The starting design is a nanobody modelled against thioredoxin from Mycoplasmopsis, with its CDR3 loop lying along the target's surface loops.

Target sequence: MFQEINTDEFKQNVLPNNKGKFILVFHALWCPPCRQFKNPLTELAEKDGVQVYRINVDENPSLAAEYRVSSIPAWFIYNNGEVAYNGGGYLPYEEIKKVFDSVK

Starting nanobody: EVQLVESGGGTVQPGGSLRLSCEVSGTSSTDYVAGWDRQAPGKQRELVATIYIDGRTSYADSVKGRFAISRDKDKNTVYLEMNNLKPEDTAVYYCDVKWLSEDGTEYDISWGQGTQVTVSS

Computed backbone of the complex, before any changes:
């Protein structure tokens, strides 16, 4: 499942209720590599059943600052309520899948 | 290497005006997206204004018609003109610039350290 969410949805709904493995992605609409990254992320969600949550940094600057986002796209793989991997930049589907599957 | 220095903050009465400046150094490039955020004590940080590479601008609803973002490419400086200031505009104001990375896979973000604006009688 691929979802665009905001800070409140992430903190009040996603984090407290999702103890599994998911990916949190920071992006902006004006960001071409972020737009390119949507395709690999959509494949990950559709082909592999991965939960993908995306946060627009222009609409959620507080959360971006809290995560110290220094580039976009920035992405964090959560496992068991904690960040298990911190990555950045565009990756094609096969590469992001490889990274996601490597997180235990 | 890219550094941002904000200035122009201060204390003004309601209805007053200020101009914030953000000097960008460590690069001669002016091809970046620039913006201003603000954070009041105990509040979440919010985006105030953005100026895009093509010169288009956007604003938060709370400041539309009162604030104007602009850029002087010769001085590599971004401005925020703030007019008709209200107590709720009191915050630390941060500038940021966003650059396409050399390999094109991401936009790198540089943040300023902030300048205080206080609107009080």
């Amino acid at each position: 499942m691929f979802q665009e969410i905001n800070t409140d949805e992430f903190k009040q709904n996603v984090l407290p209720n999702n103890k599994g493995k998911f990916i949190l992605v920071f992006h902006a609409l004006w960001c071409p590599p972020c737009r390119q990254f949507k395709n690999p992320l959509t494949e990950l969600a559709e082909k592999d059943g991965v939960q993908v949550y995306r946060i627009n940094v222009d609409e959620n600057p507080s959360l971006a600052a809290e995560y110290r986002v220094s580039s976009i796209p920035a992405w964090f793989i959560y496992n068991n309520g904690e960040v298990a991997y911190n990555g950045g930049g565009y990756l094609p589907y096969e590469e992001i899948k490889k990274v996601f599957d490597s997180v235990k | 290497e890219v550094q941002l220095v904000e200035s122009g903050g201060g204390t003004v009465q309601p209805g007053g005006s200020l101009r914030l400046s953000c000097e960008v150094s460590g690069t001669s490039s002016t091809d970046y997206v620039a913006g201003w955020d603000r954070q009041a004590p105990g509040k979440q940080r919010e985006l105030v204004a953005t100026i895009y590479i093509d010169g288009r601008t956007s604003y938060a609803d709370s400041v539309k018609g009162r604030f104007a973002i602009s850029r002087d490419k010769d001085k590599n400086t971004v401005y925020l003109e703030m007019n008709n200031l209200k107590p709720e505009d009191t915050a630390v104001y941060y500038c940021d610039v966003k650059w396409l990375s050399e390999d094109g896979t991401e936009y790198d973000i540089s943040w300023g350290q902030g300048t205080q604006v206080t609107v009080s009688s």

Residues are numbered sequentially along each chain, not by an antibody scheme. All structures and binding changes here come from computational prediction, not measurement.

The binder's T105, Y107 and I109, all in CDR3, form backbone-to-backbone hydrogen bonds with target Y90, I72 and S70, respectively. Binder V33, Y52, K98 and Y107 gather around target W30, while framework residues Q44, R45 and L47 meet the target around D58, P61 and S62. Each mutant is made from, and compared with, the best design so far.

Problem: What happens when the binder's CDR3 takes Y107->V and I109->Y together?

Solution: The mutant ranks far lower. Y107 originally rests against target W30, P32 and P33, and I109 against target S70 and S71. The mutant has no reliable placement, and although valine probably covers less of the tryptophan and prolines, the two effects cannot be separated.

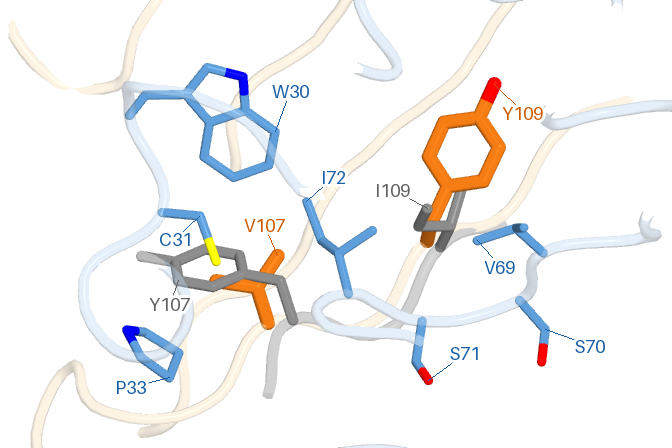
Y107->V and I109->Y overlaid on the earlier pose near target W30, P33 and S70, with old side chains gray, new ones orange and target residues blue. Here and below, any dashes link polar atoms that lie close in one sampled model; the text counts only contacts that most of the models share.

Problem: How does the CDR3 pair G104->T and I109->L fare?

Solution: The predicted effect is strongly negative. Binder G104 only grazes target P33, whereas I109 sits against target S70 and S71. Lost glycine flexibility or leucine's different branching could be responsible, but the mutant's pose is too uncertain to tell.

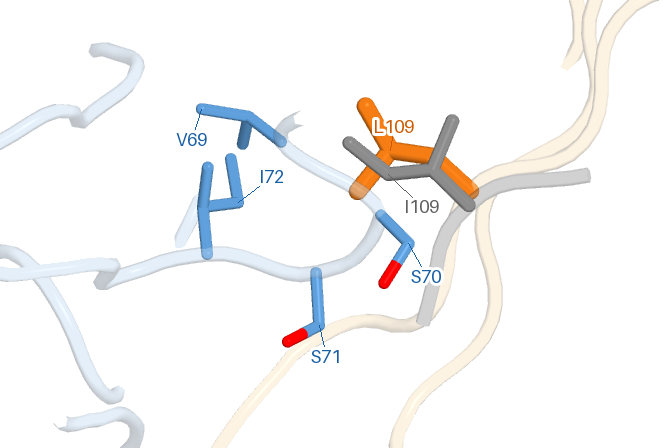
I109->L beside target V69, S70, S71 and I72.

Problem: What does I109->Y do by itself?

Solution: It is expected to reduce affinity. The isoleucine's fit against target S70 and S71 gives way to an uncertain pose, suggesting that a large aromatic ring is awkward where the two backbones pair.

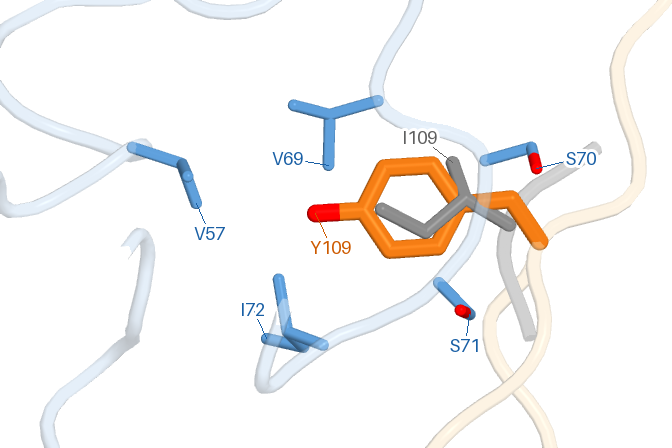
I109->Y with target V57 and V69 through I72.

Problem: What if CDR3 receives two small hydroxyl side chains, through Y107->T and I109->S?

Solution: The pair is predicted to be very harmful. The original residues cover target W30, P32, P33, S70 and S71, and the mutant cannot be placed with confidence. Their backbone hydrogen bonds remain chemically possible, so lost side-chain packing is a plausible cause.

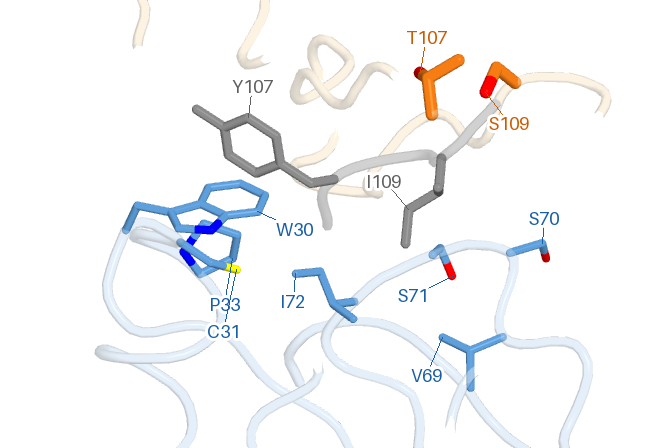
Y107->T and I109->S overlaid on the earlier pose near target W30, P33, S70 and S71.

Problem: How does K98->V, early in CDR3, affect the design?

Solution: This mutant ranks much lower. Binder K98 lies against target W30, and no dependable pose emerges with valine. Lysine's long hydrocarbon stem can pack along an aromatic ring, which a short, branched side chain may fail to reach.

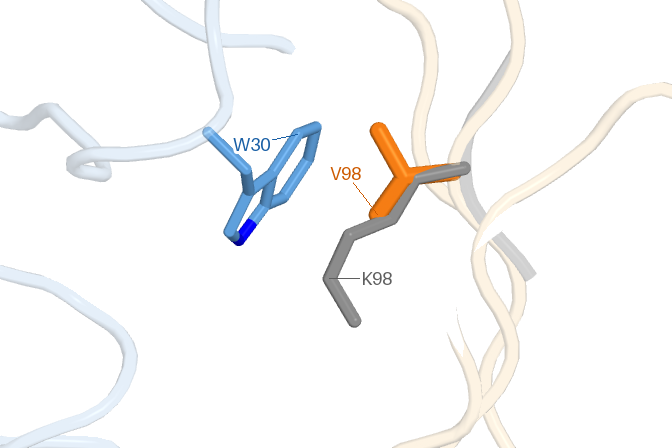
K98->V overlaid on the earlier pose beside target W30.

Problem: What comes of placing an amide in CDR3 with I109->N?

Solution: A large drop in affinity is expected, so the starting design remains the best design so far. Asparagine is close to isoleucine in size but polar, and may pack poorly over target S70 and S71. Its own contacts cannot be assigned reliably.

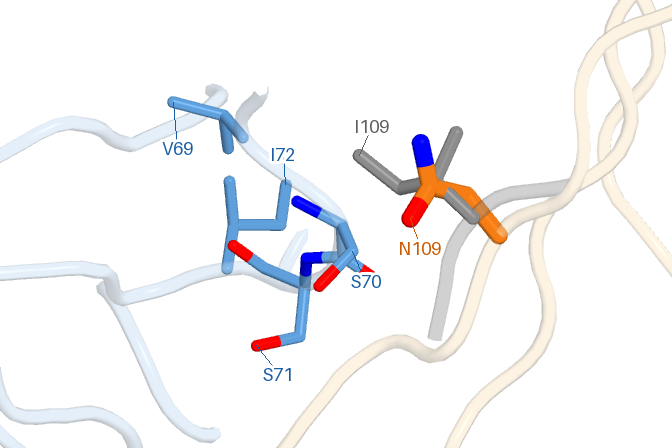
I109->N overlaid on the earlier pose along target V69 through I72.

Problem: What is the effect of D108->Y, also in CDR3?

Solution: The mutant ranks far higher and becomes the best design so far. Aspartate and tyrosine both only brush target S70 and S71, so the contacts do not explain the gain. Removing a negative charge or supporting the loop's shape might contribute.

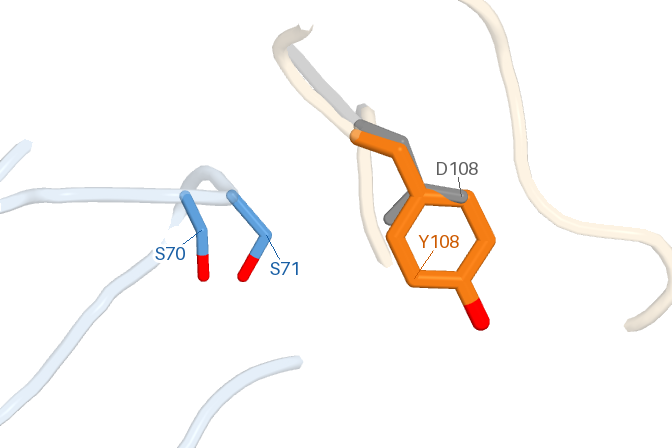
D108->Y near target S70 and S71.

Problem: With Y108 carried forward, how does I109->N fare?

Solution: Its predicted effect is again strongly negative. Binder I109 now touches target I72 as well as S70 and S71, and asparagine leaves the pose unresolved. The new neighbor apparently does not relax the preference for isoleucine.

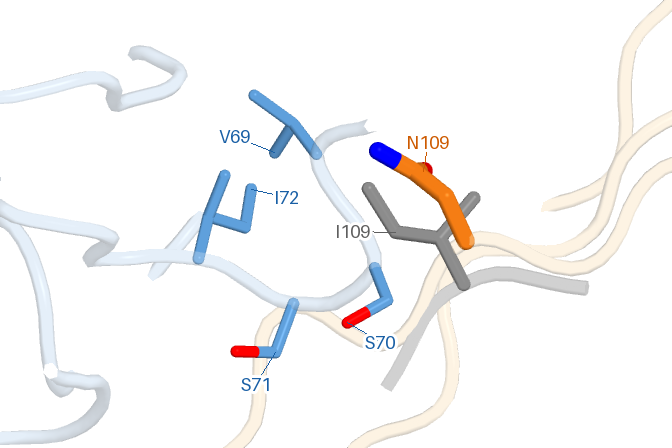
I109->N overlaid on the earlier pose beside target V69, S70, S71 and I72.

Problem: What happens when Y107->K puts a flexible, charged chain in place of a CDR3 ring?

Solution: The substitution is predicted to be very harmful. Y107 nestles against target W30, C31, P32 and P33, while the lysine mutant has no trustworthy placement. Tryptophan and proline rings pack well against aromatic faces, which lysine cannot supply, and this may explain the loss.

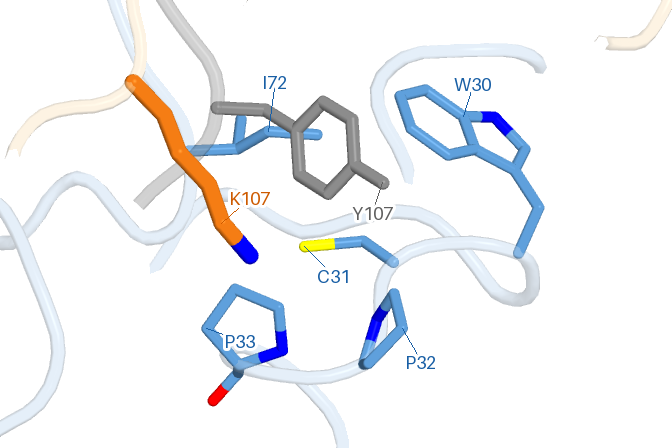
Y107->K overlaid on the earlier pose among target W30, C31, P32, P33 and I72.

Problem: What does trimming a CDR1 side chain with V33->A do?

Solution: It is expected to reduce affinity sharply. Binder V33 touches target W30, and with alanine the pose becomes uncertain. The two missing methyl groups probably help enclose the tryptophan.

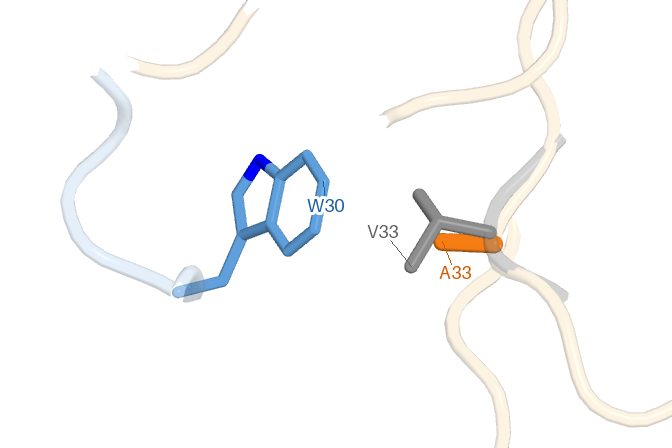
V33->A overlaid on the earlier pose next to target W30.

Problem: How does the design respond to I109->H in CDR3?

Solution: It ranks far lower. Isoleucine's contacts with target S70, S71 and I72 have no reliable counterpart in the mutant. A flat, polar ring seems a poor stand-in for a compact, branched hydrocarbon.

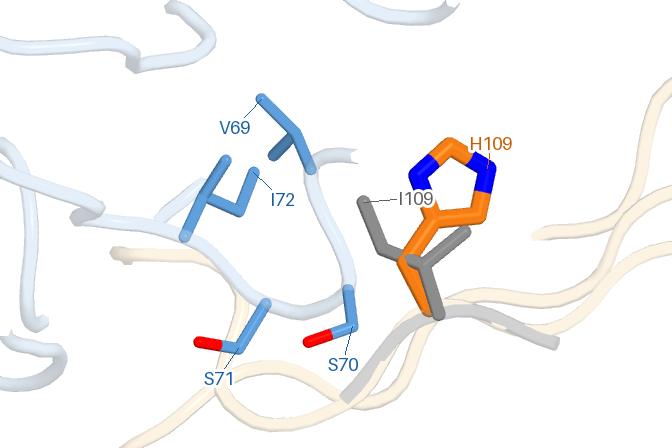
I109->H overlaid on the earlier pose near target V69 through I72.

Problem: What about V33->S, which brings a hydroxyl to CDR1?

Solution: The predicted effect is large and negative. Valine's contact with target W30 again gives way to a doubtful pose. Serine and alanine are both smaller than valine, pointing to a need for nonpolar bulk here.

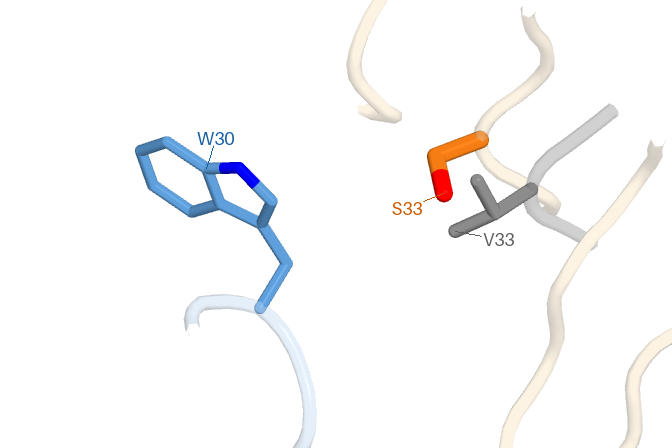
V33->S beside target W30.

Problem: What follows from adding an acidic side chain to CDR3 with G104->E?

Solution: The substitution is predicted to be helpful, and E104 joins Y108 in the best design so far. Like glycine, glutamate makes only glancing contact with target P33. No new contact accounts for the gain, though a less flexible loop is one possibility.

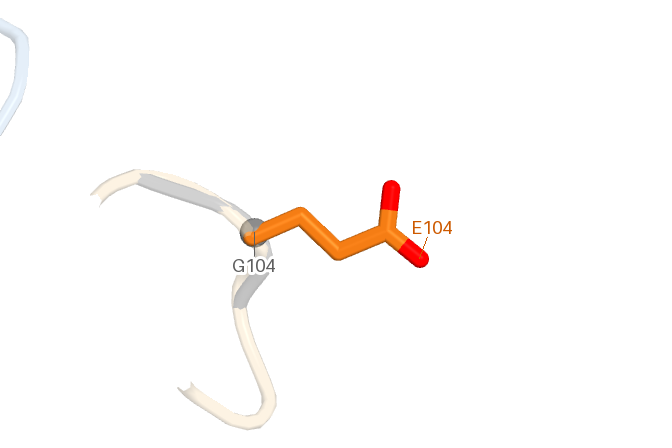
G104->E, with no target residue close enough to be drawn.

Problem: How does Y108->T, in the same loop, compare?

Solution: This mutant ranks much lower, so Y108 stays. Both side chains merely skim target S70 and S71, and binder E106 even gains a hydrogen bond to the backbone of target G89. The contacts leave this loss unexplained.

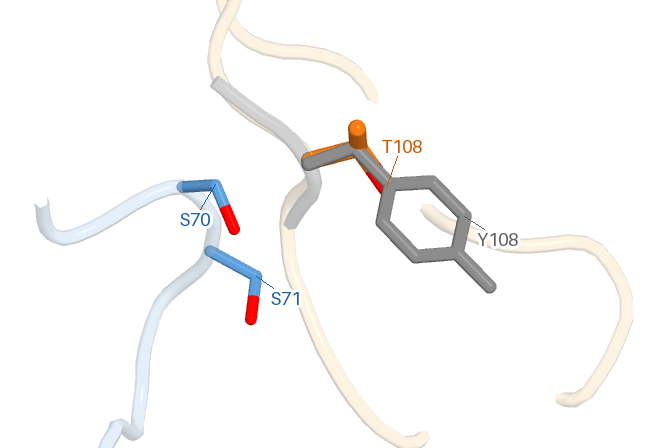
Y108->T near target S70 and S71.

Problem: What do the CDR3 substitutions W99->I and E106->R do together?

Solution: They are expected to enhance affinity, and both are carried forward. Binder E106 touches target S71 and G89 and hydrogen bonds to S71. Arginine gives up that bond but keeps both contacts and reaches target G88, bonding to its backbone. Binder Y108 also settles against target S71, and binder W111 against target S70.

A long hydrogen-bond donor suits the accessible backbone of a glycine-rich stretch. However, although neither W99 nor I99 steadily contacts the target, that substitution could reshape the loop, so the credit belongs to the pair.

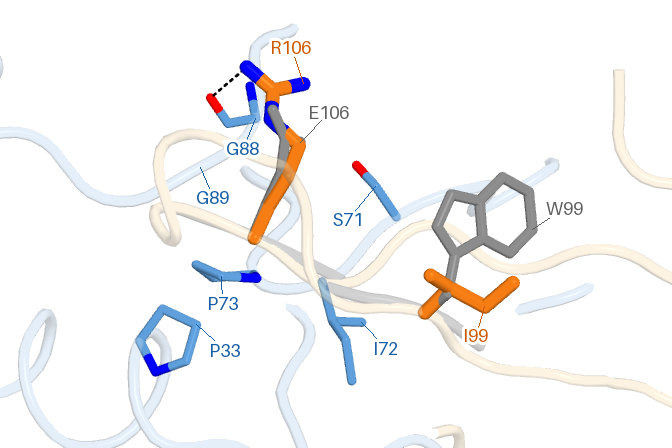
E106->R and W99->I with target P33, S71, I72, P73, G88 and G89.

Problem: What happens when Y52->F removes a hydroxyl from CDR2?

Solution: The substitution is predicted to be harmless, ranking about the same, and Y52 is retained. Either ring lies against target W30, suggesting that the hydroxyl adds little.

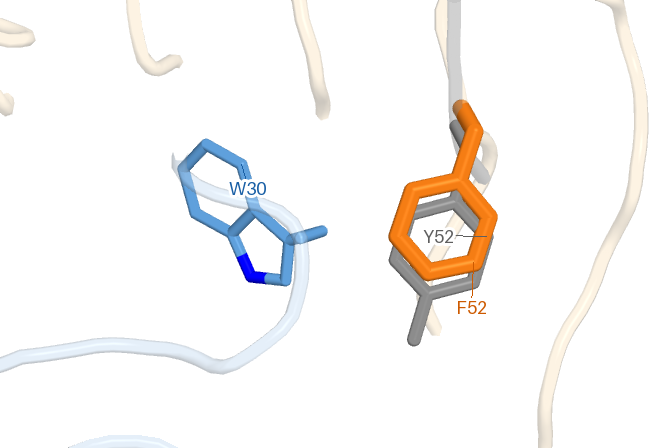
Y52->F beside target W30.

Problem: How does a positive charge in CDR3, through Y108->R, fare?

Solution: The predicted effect is roughly neutral, and Y108 is kept. Tyrosine leans on target S71, while arginine only grazes S70 and S71. Since aspartate and threonine do much worse than tyrosine, length may matter more here than aromaticity.

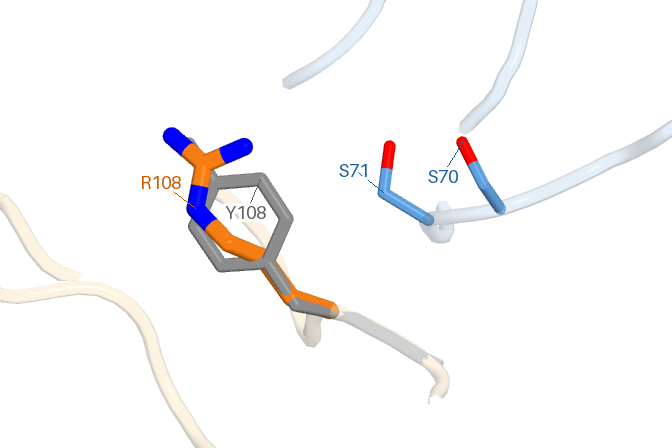
Y108->R near target S70 and S71.

Problem: What results from combining R106->I and I109->L in CDR3?

Solution: The mutant ranks far lower. I106 still touches target S71, G88 and G89 but lacks the hydrogen bond to G88. L109 keeps the backbone bond to target S70 and spreads onto V69 and I72, and binder Y107 picks up target C31. Meanwhile, binder T105, Y108 and W111 lose their packing against target Y90, S71 and V69, respectively. The missing bond or a shifted loop may outweigh the added contacts, but neither substitution is isolated.

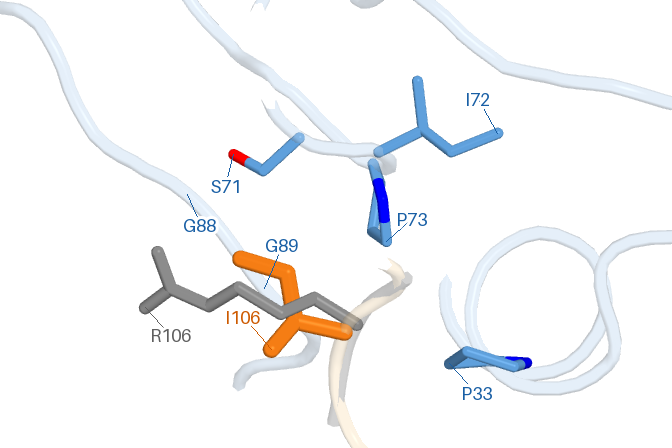
R106->I among target P33, S71, I72, P73, G88 and G89.

Problem: With I99, E104, R106 and Y108 in place, what does V33->A do in CDR1?

Solution: It is again predicted to be very harmful. Alanine loses valine's steady contact with target W30, and a new contact between binder I109 and target I72 does not compensate. The altered CDR3 apparently cannot replace packing around the tryptophan.

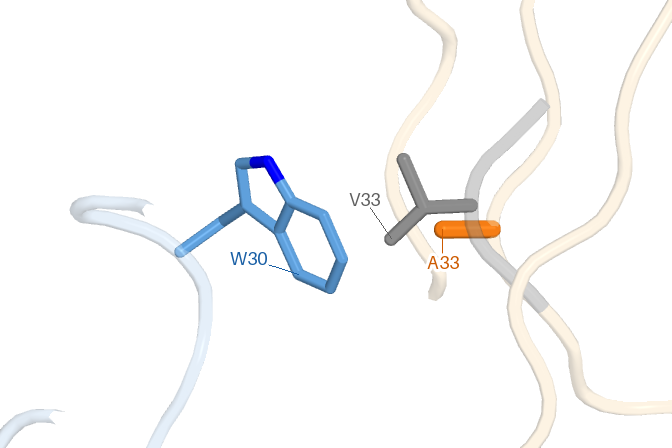
V33->A near target W30.

The best design overall carries W99->I, G104->E, E106->R and D108->Y. It ranks far higher than the start, and its interface is predicted with confidence.

Final nanobody: EVQLVESGGGTVQPGGSLRLSCEVSGTSSTDYVAGWDRQAPGKQRELVATIYIDGRTSYADSVKGRFAISRDKDKNTVYLEMNNLKPEDTAVYYCDVKILSEDETRYYISWGQGTQVTVSS

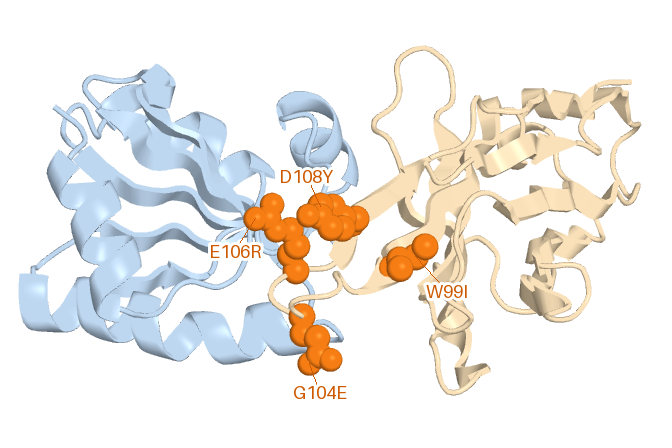
The final complex, with the target pale blue, the binder pale orange and side chains that differ from the start as orange spheres.

The predictions favor a binder that surrounds target W30 and pairs its CDR3 backbone with target S70, I72 and Y90. Around the tryptophan, they favor valine's nonpolar bulk at binder position 33, lysine's reach at 98 and a tyrosine at 107 that also covers the target's neighboring prolines. Tyrosine and phenylalanine serve about equally at 52. Isoleucine is preferred at 109, where asparagine, histidine and tyrosine each rank lower, as do both double mutants containing leucine.

Elsewhere in CDR3, the predictions favor a large side chain such as tyrosine or arginine at 108, glutamate over glycine at 104, and, together with isoleucine at 99, an arginine at 106 that reaches the backbone of target G88. They argue against shrinking the side chains around target W30, trading the ring at binder position 107 for a charge, placing polar or aromatic groups at 109, and using short polar residues at 108.